Researcher: The target is a DOMON-like domain-containing protein from Sphingomonas.

Target sequence: MRGGKRHAIATAMTLLVRHPDTPPGAIHAVDGEIVRIDGGVIATFRAIGRIDELVVPDPAAPERTDDLWRHTCFELFVQGEGSAYREFNLSPSTQWAAYEFDAHRAGMREALADVDIECSRDSSGLSLIATVRSEIPNPAHVALTAVIEERDGQLRYWALAFAPGAPDFHAEATRAMFLDGVDGQ

Starting minibinder: MRYRLLSPEEAREILREAGIDLDKEPPPFMSLEIEVRGRTYKVLIIYEDKNGKPKAIAVAEREENR

The two are predicted to dock like this:
Amino acid sequence: MRGGKRHAIATAMTLLVRHPDTPPGAIHAVDGEIVRIDGGVIATFRAIGRIDELVVPDPAAPERTDDLWRHTCFELFVQGEGSAYREFNLSPSTQWAAYEFDAHRAGMREALADVDIECSRDSSGLSLIATVRSEIPNPAHVALTAVIEERDGQLRYWALAFAPGAPDFHAEATRAMFLDGVDGQ
Amino acid sequence: MRYRLLSPEEAREILREAGIDLDKEPPPFMSLEIEVRGRTYKVLIIYEDKNGKPKAIAVAEREENR
């Protein structure tokens, strides 16, 4: 006997926008979603388009690694107190990084985190789920961003929002999503 | 909104109760919200490219409001 009602509703992920300083490409949409869980967040990303034109880092052992943004990479920024913030880099290779900053691009050091990444591709694109266990303020302003490398040799920058001027994922203006502080009241 | 991430065993039970059989008829979206016995769950799925089988599944229970 079934004990309850079954309802399934597809949830809409949030569209990122491509920075106008980078050209349109074979990846025509990037979206993301973030879910607050106990001890951290789950961040989910998709890059949608002609997957054969997307350059995807090779699989590697899951470990902390610098310079992931030089290739296709998804990122999460989390505002902290004052001008402080954290950056998480989430690679399709399953490598990752976590950094803590005192202010815009200043005072960088490793942040405490455990990150678990699953990534796969199909005919329509690339999908990534990252479970990020780290201190995430409650509430918090966050940015979801992506560096998309395509076979034409150009990097394309995607984010929820951009500050005026050149692409800058670290700018406060990119943190356009709010993880509210009230759950289950 | 805060969620409690389910263990693999809990996740399988919730998906079964929801009538979601990932081996036969996977859902059309990788992100969905389901309701089972009055409780809400977020379901996130990545599929294997070659055969459409689930590669990774996360199911998280939405914490109850008062």

All structures and binding outcomes here are computed predictions, not measurements.

What does p.Leu32Glu + p.Ile46Leu do to the binder?

Modeller: It ranks better and becomes the parent for the next round. On binder strand 2, Leu32 lies against target Ala10, whereas Glu32 forms a salt bridge with target Arg6. On strand 3, Leu46 keeps isoleucine's contacts with target Glu118, Cys119, Ser120 and Ser127, but loses Leu128 and Ile129. The charge pair may help, but neither substitution is tested alone, and other contacts shift too.

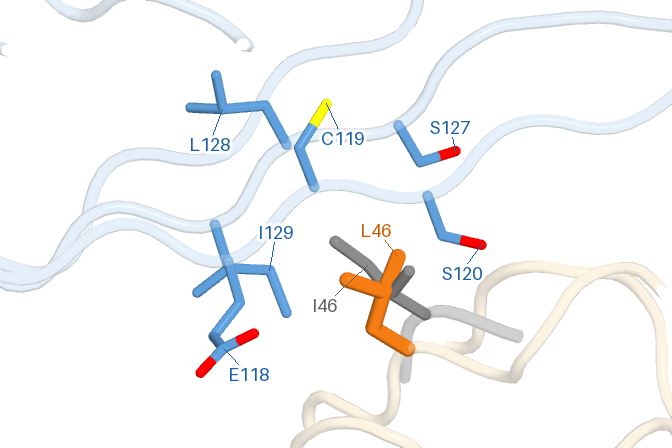
Binder p.Ile46Leu near target Glu118, Ser120 and Ile129, with the old side chain gray, the new orange and target residues blue. These views use one predicted model apiece and draw its polar contacts as dashes; some don't hold up in repeat predictions, and the text doesn't count them.

Researcher: How about p.Arg2Lys + p.Arg4Gln + p.Leu44Phe?

Modeller: The ranking is about level, so the parent stays. Binder Lys2 turns a marginal contact with target Asp38 into a salt bridge, while position 4 still only grazes it. On strand 3, the larger Phe44 adds target Val35 and Ile129 to leucine's Ile42 and Thr44, though binder Lys42 loses Val35. Extra contacts need not improve a design.

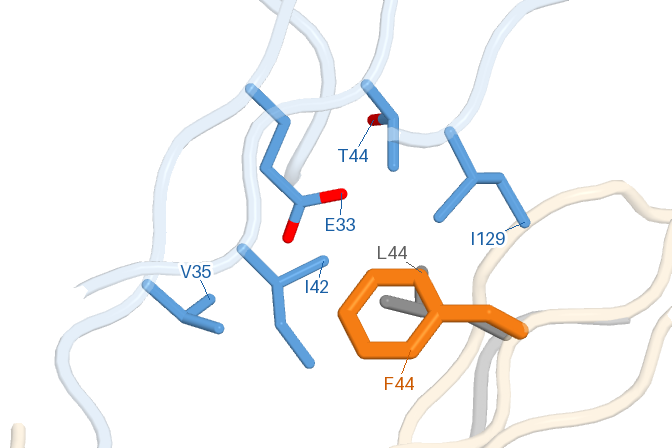
Binder p.Leu44Phe with target Val35, Ile42, Thr44 and Ile129.

Researcher: And p.Leu46Ile + p.Pro54Arg + p.Ile57Pro?

Modeller: That scores far below the parent. Binder Ile46 regains target Leu128 and Ile129, but binder Asp49 leaves target Arg121 and Asp122, and binder Lys55 loses its hydrogen bond to the target's Cys119 backbone. Positions 54 and 57 make no lasting target contact before or after. Proline lacks a backbone NH, so Pro57 may disturb binder strand 4.

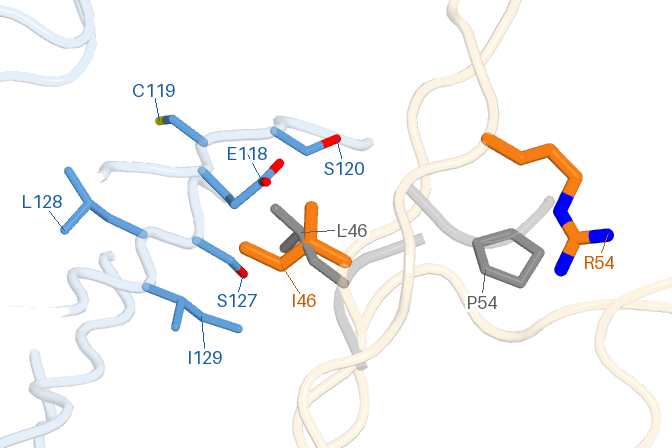
Binder p.Leu46Ile + p.Pro54Arg with target Cys119, Leu128 and Ile129.

Researcher: What happens with p.Ala18Gln + p.Lys55Gly?

Modeller: The calculation strongly disfavors it. In the parent, Ala18 on helix 1 just brushes target Gly3, Gly4 and Arg6, and Lys55 hydrogen-bonds to target Cys119. The variant cannot be placed reliably, so its contacts are unknown. Glycine removes the bonding side chain and might loosen strand 4, though Gln18 could also contribute.

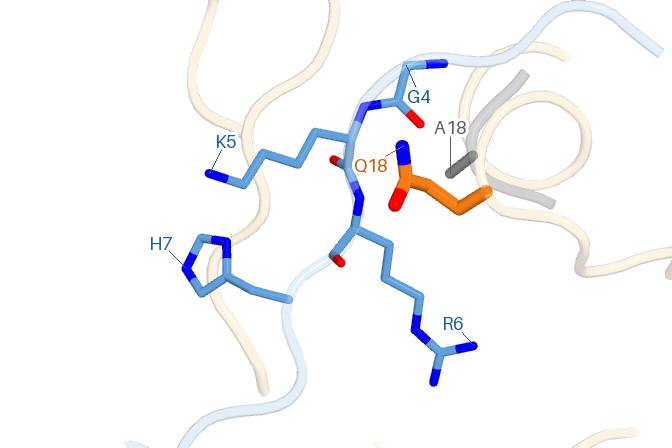
Binder p.Ala18Gln, overlaid on the parent's pose, with target Gly4, Lys5, Arg6 and His7.

Researcher: Where does p.Glu17Met + p.Arg37Phe land?

Modeller: Roughly alongside the parent, which is retained. Binder Glu17, on the helix, shares a backbone hydrogen bond with target Gly3, while Met17 has no persistent partner. Binder loop position 37 stays out of the interface either way. That hydrogen bond appears dispensable.

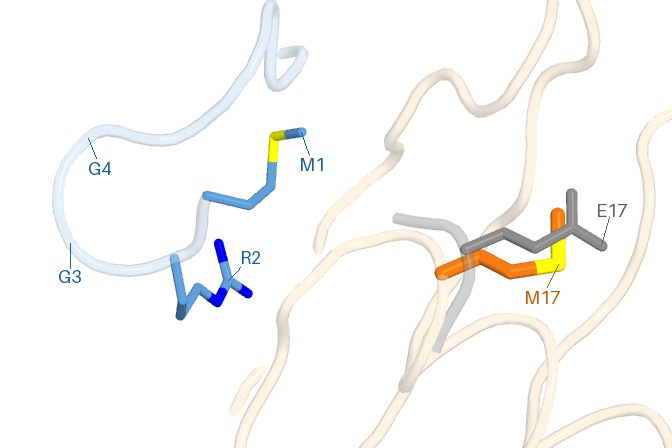
Binder p.Glu17Met with target Met1 through Gly4.

Researcher: What about p.Glu17Thr + p.Ile20Glu?

Modeller: It ranks worse. Binder Thr17 loses the bond to target Gly3 and only skims Gly4. In the binder loop, Glu20 replaces isoleucine's packing against target Arg6 with a salt bridge. Since the previous round tolerates losing the Gly3 bond, nonpolar packing may suit position 20 better, although threonine is also a poor helix former.

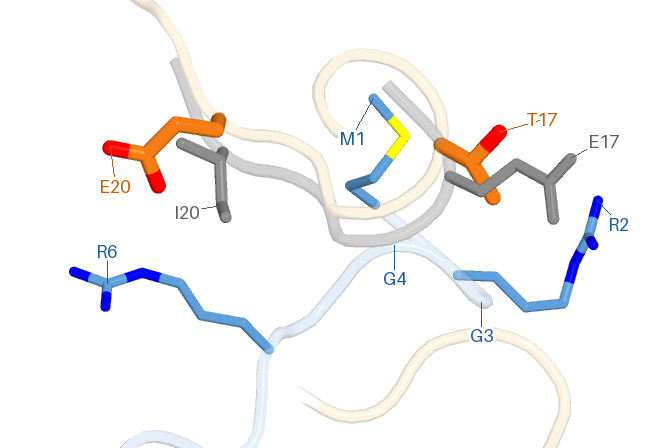
Binder p.Glu17Thr + p.Ile20Glu with target Gly3, Gly4 and Arg6.

Researcher: How does p.Tyr3Leu + p.Leu5Ile + p.Ile34Leu fare?

Modeller: It is predicted to weaken binding greatly. On the parent's strand 1, Tyr3 rests on target Val35 and pairs its backbone with Arg36 and Asp38, while Leu5 meets target Ile37. Binder Ile34, on strand 2, contacts target Arg6. No trustworthy arrangement emerges for the variant. All the replacements are hydrophobic, suggesting that shape matters somewhere among these positions.

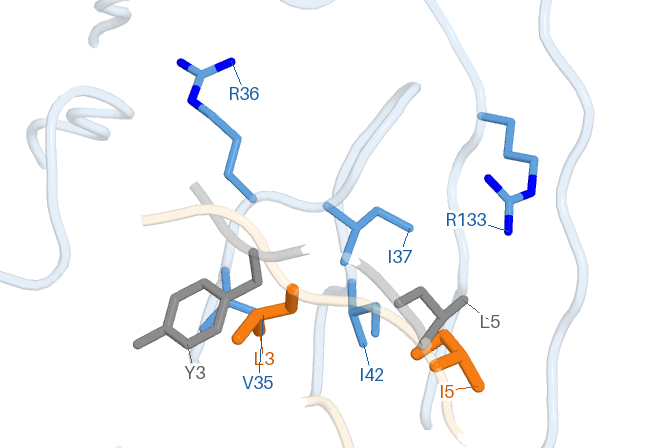
Binder p.Tyr3Leu + p.Leu5Ile with target Val35, Arg36 and Ile37.

Researcher: And p.Leu5Lys + p.Leu46Ile + p.Asp49Thr?

Modeller: This ranks far worse. Binder Lys5 keeps target Ile37 and adds a hydrogen bond to Thr131. Binder Ile46 picks up target Ile129 as binder Phe29 loses it, and loop residue Thr49 retains target Arg121 and Asp122. These contacts don't explain the drop, though placing a charge against hydrophobic Ile37 could be costly.

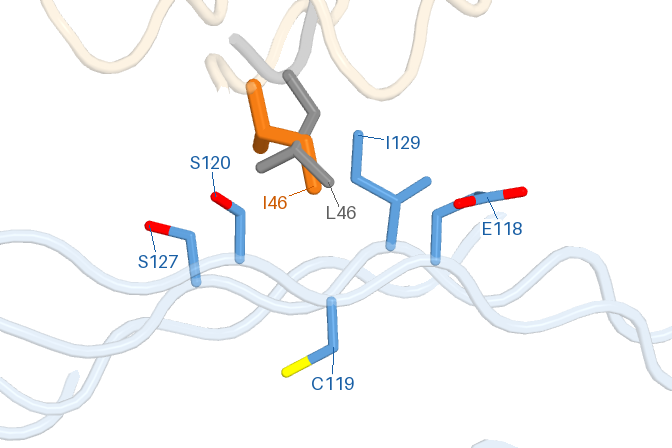
Binder p.Leu46Ile with target Glu118, Ser120, Ser127 and Ile129.

Researcher: What comes of p.Leu44Val + p.Leu46Trp + p.Ala56His?

Modeller: It falls far below the parent. There, binder Leu44 contacts target Ile42 and Thr44, while binder Leu46 and Ala56 both sit against target Glu118. The variant's placement is uncertain. Tryptophan and histidine might crowd that shared patch, and valine might be too short to replace leucine.

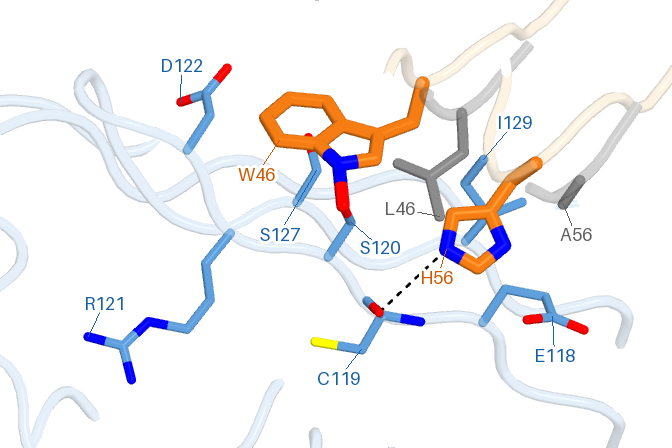
Binder p.Leu46Trp + p.Ala56His with target Glu118, Cys119 and Ser120.

Researcher: How about p.Lys24Glu + p.Ala58Lys?

Modeller: The calculation favors it, making it the new parent. On binder strand 4, Ala58 hardly reaches target Ile42, but the longer, positive Lys58 forms a salt bridge with target Asp116. Binder Leu44 loses its Ile42 contact, and loop position 24 has no regular partner in either form. The bridge is a plausible cause, though it isn't isolated.

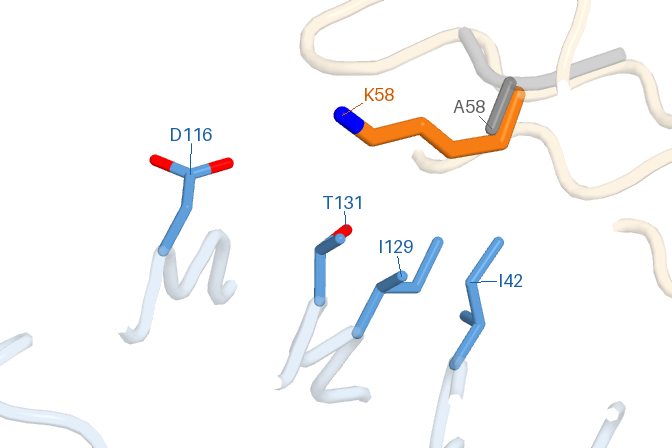
Binder p.Ala58Lys with target Ile42, Asp116, Ile129 and Thr131.

Researcher: What does p.Pro26Leu + p.Pro54Leu + p.Ile57Leu do?

Modeller: It is predicted to strengthen binding and is carried forward. None of these binder positions, 26 in a loop and the others on strand 4, consistently touches the target before or after. Binder Leu46 loses target Ser127, binder Asp49 loses target Asp122, and binder Lys55 loses its bond to target Cys119. Contacts leave the gain unexplained; perhaps the leucines suit the binder's own fold.

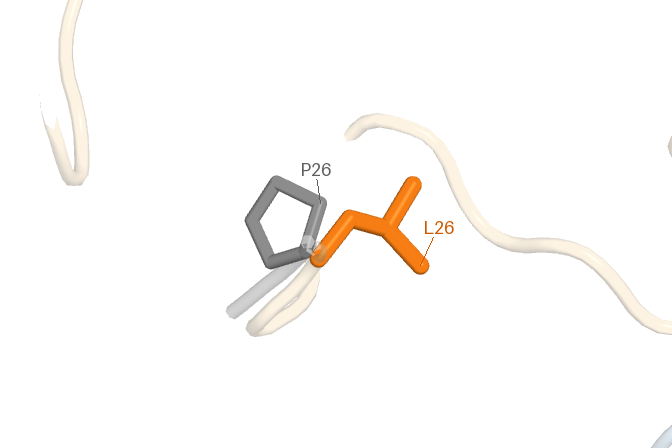
Binder p.Pro26Leu, with no target residue near enough to show.

Researcher: And p.Phe29Trp + p.Leu46Ile + p.Glu48Lys?

Modeller: That is heavily disfavored. The parent's Phe29, on strand 2, nestles against target Met13, Thr44, Arg46 and Ser127. Its Leu46 now covers target Glu118 through Ser120 plus Ile129, and its Glu48 grazes Ser120. The variant has no dependable bound model. Tryptophan may be too bulky, and Ile46 again accompanies a large drop, but never alone.

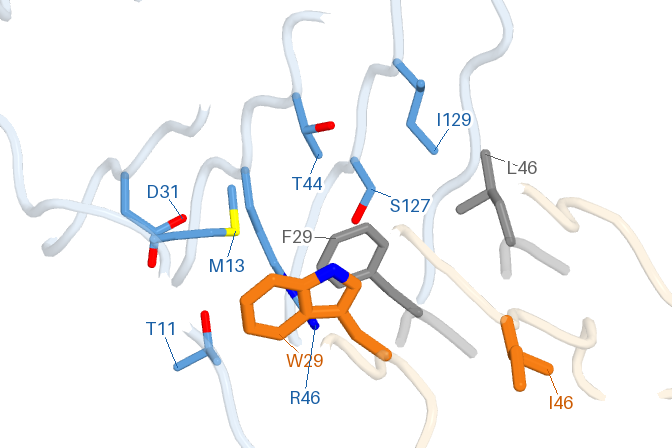
Binder p.Phe29Trp + p.Leu46Ile with target Met13, Thr44, Arg46, Ser127 and Ile129.

Researcher: Where does p.Glu48Asn + p.Lys58Asp rank?

Modeller: Far worse than the parent. Binder Asp58 lies against target Ile42, and the salt bridge to target Asp116 is gone. Binder position 48 remains marginal at target Ser120, while binder Lys55 recovers its bond to target Cys119. With the earlier lysine gain, this suggests that position 58 benefits from positive charge, though Asn48 may share responsibility.

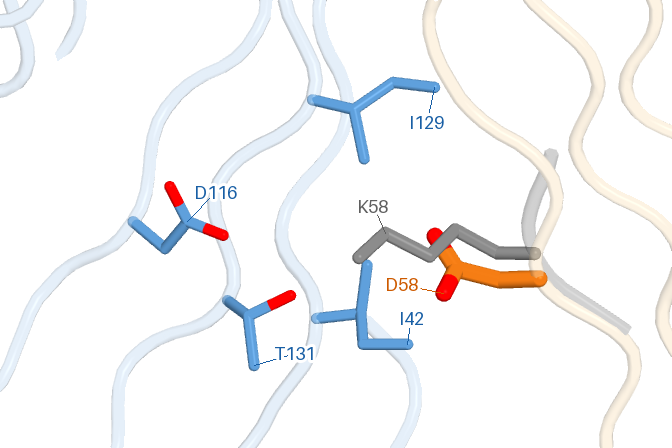
Binder p.Lys58Asp with target Ile42 and Asp116.

Researcher: What about p.Ile34Met + p.Glu35Lys + p.Leu46Val?

Modeller: Predicted binding is much weaker. On binder strand 2, Met34 firms up a faint contact with target Arg6, and Lys35 keeps the backbone bond to target His7 while adding Ile9. The shorter binder Val46 retains only target Ile129, giving up Glu118 through Ser120. That loss may outweigh the gains, though the charge reversal at 35 could matter too.

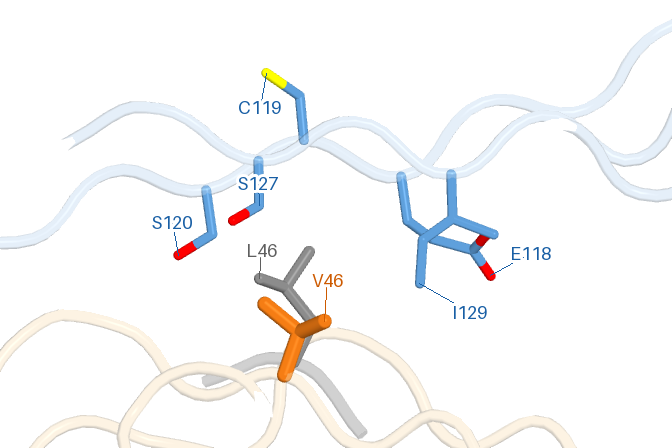
Binder p.Leu46Val with target Glu118, Cys119, Ser120 and Ile129.

Researcher: How does p.Pro8Glu + p.Glu48Asp + p.Asp49Gln fare?

Modeller: It scores above the parent and replaces it. Binder position 8, on the helix, remains without a stable target contact. Position 48 still skims target Ser120, Gln49 loses aspartate's faint touch there, and binder Tyr47 loses its backbone hydrogen bond to that serine. The contacts don't account for the improvement.

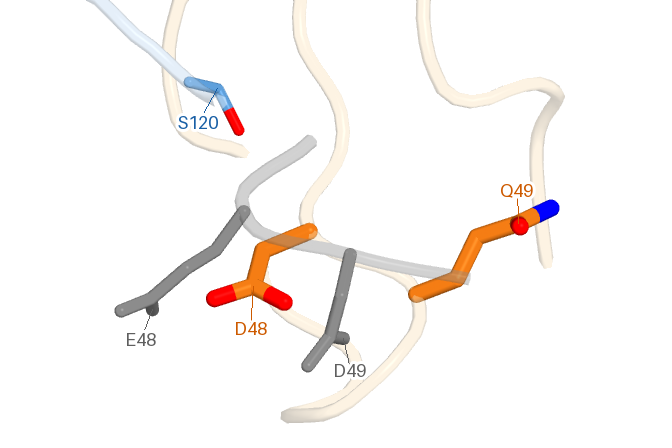
Binder p.Glu48Asp + p.Asp49Gln with target Ser120.

Researcher: Which design is best overall?

Modeller: That one, which ranks far better than the start and has a confidently predicted interface. It carries p.Pro8Glu + p.Lys24Glu + p.Pro26Leu + p.Leu32Glu + p.Ile46Leu + p.Glu48Asp + p.Asp49Gln + p.Pro54Leu + p.Ile57Leu + p.Ala58Lys.

Final sequence: MRYRLLSEEEAREILREAGIDLDEELPPFMSEEIEVRGRTYKVLILYDQKNGKLKALKVAEREENR

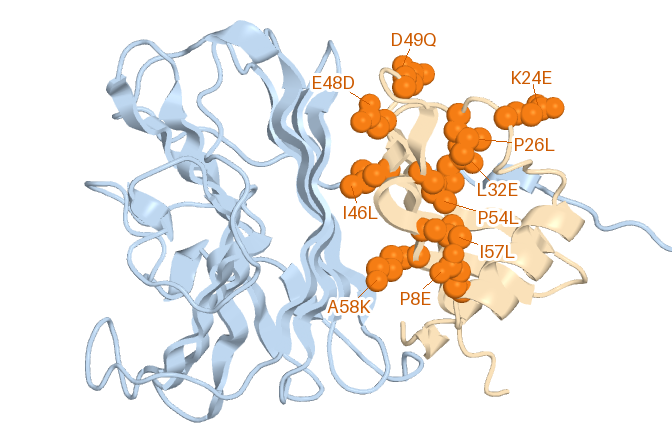
The whole final complex, with the target pale blue, the binder pale orange and side chains changed from the start as orange spheres.

Researcher: So what does this target want from a binder?

Modeller: The predictions favor strands that pair with its backbone: binder Tyr3 with target Arg36, and binder Glu33 and Glu35 with target Ile9 and His7. Side-chain preferences are inferred from grouped substitutions. They point to keeping binder Tyr3 and Leu5 on target Val35 and Ile37, nonpolar Ile20 on target Arg6, and aromatic Phe29 by target Met13 and Arg46. Leucine looks best at 46, spanning target Glu118 through Ser120, with small Ala56 nearby, while 44 appears to accept leucine or phenylalanine. Positive binder Lys42 and Lys58 complement target Glu33 and Asp116.

The calculations disfavor combinations that put isoleucine, valine or tryptophan at binder position 46, an acid at 20 or 58, glycine at 55 or proline at 57.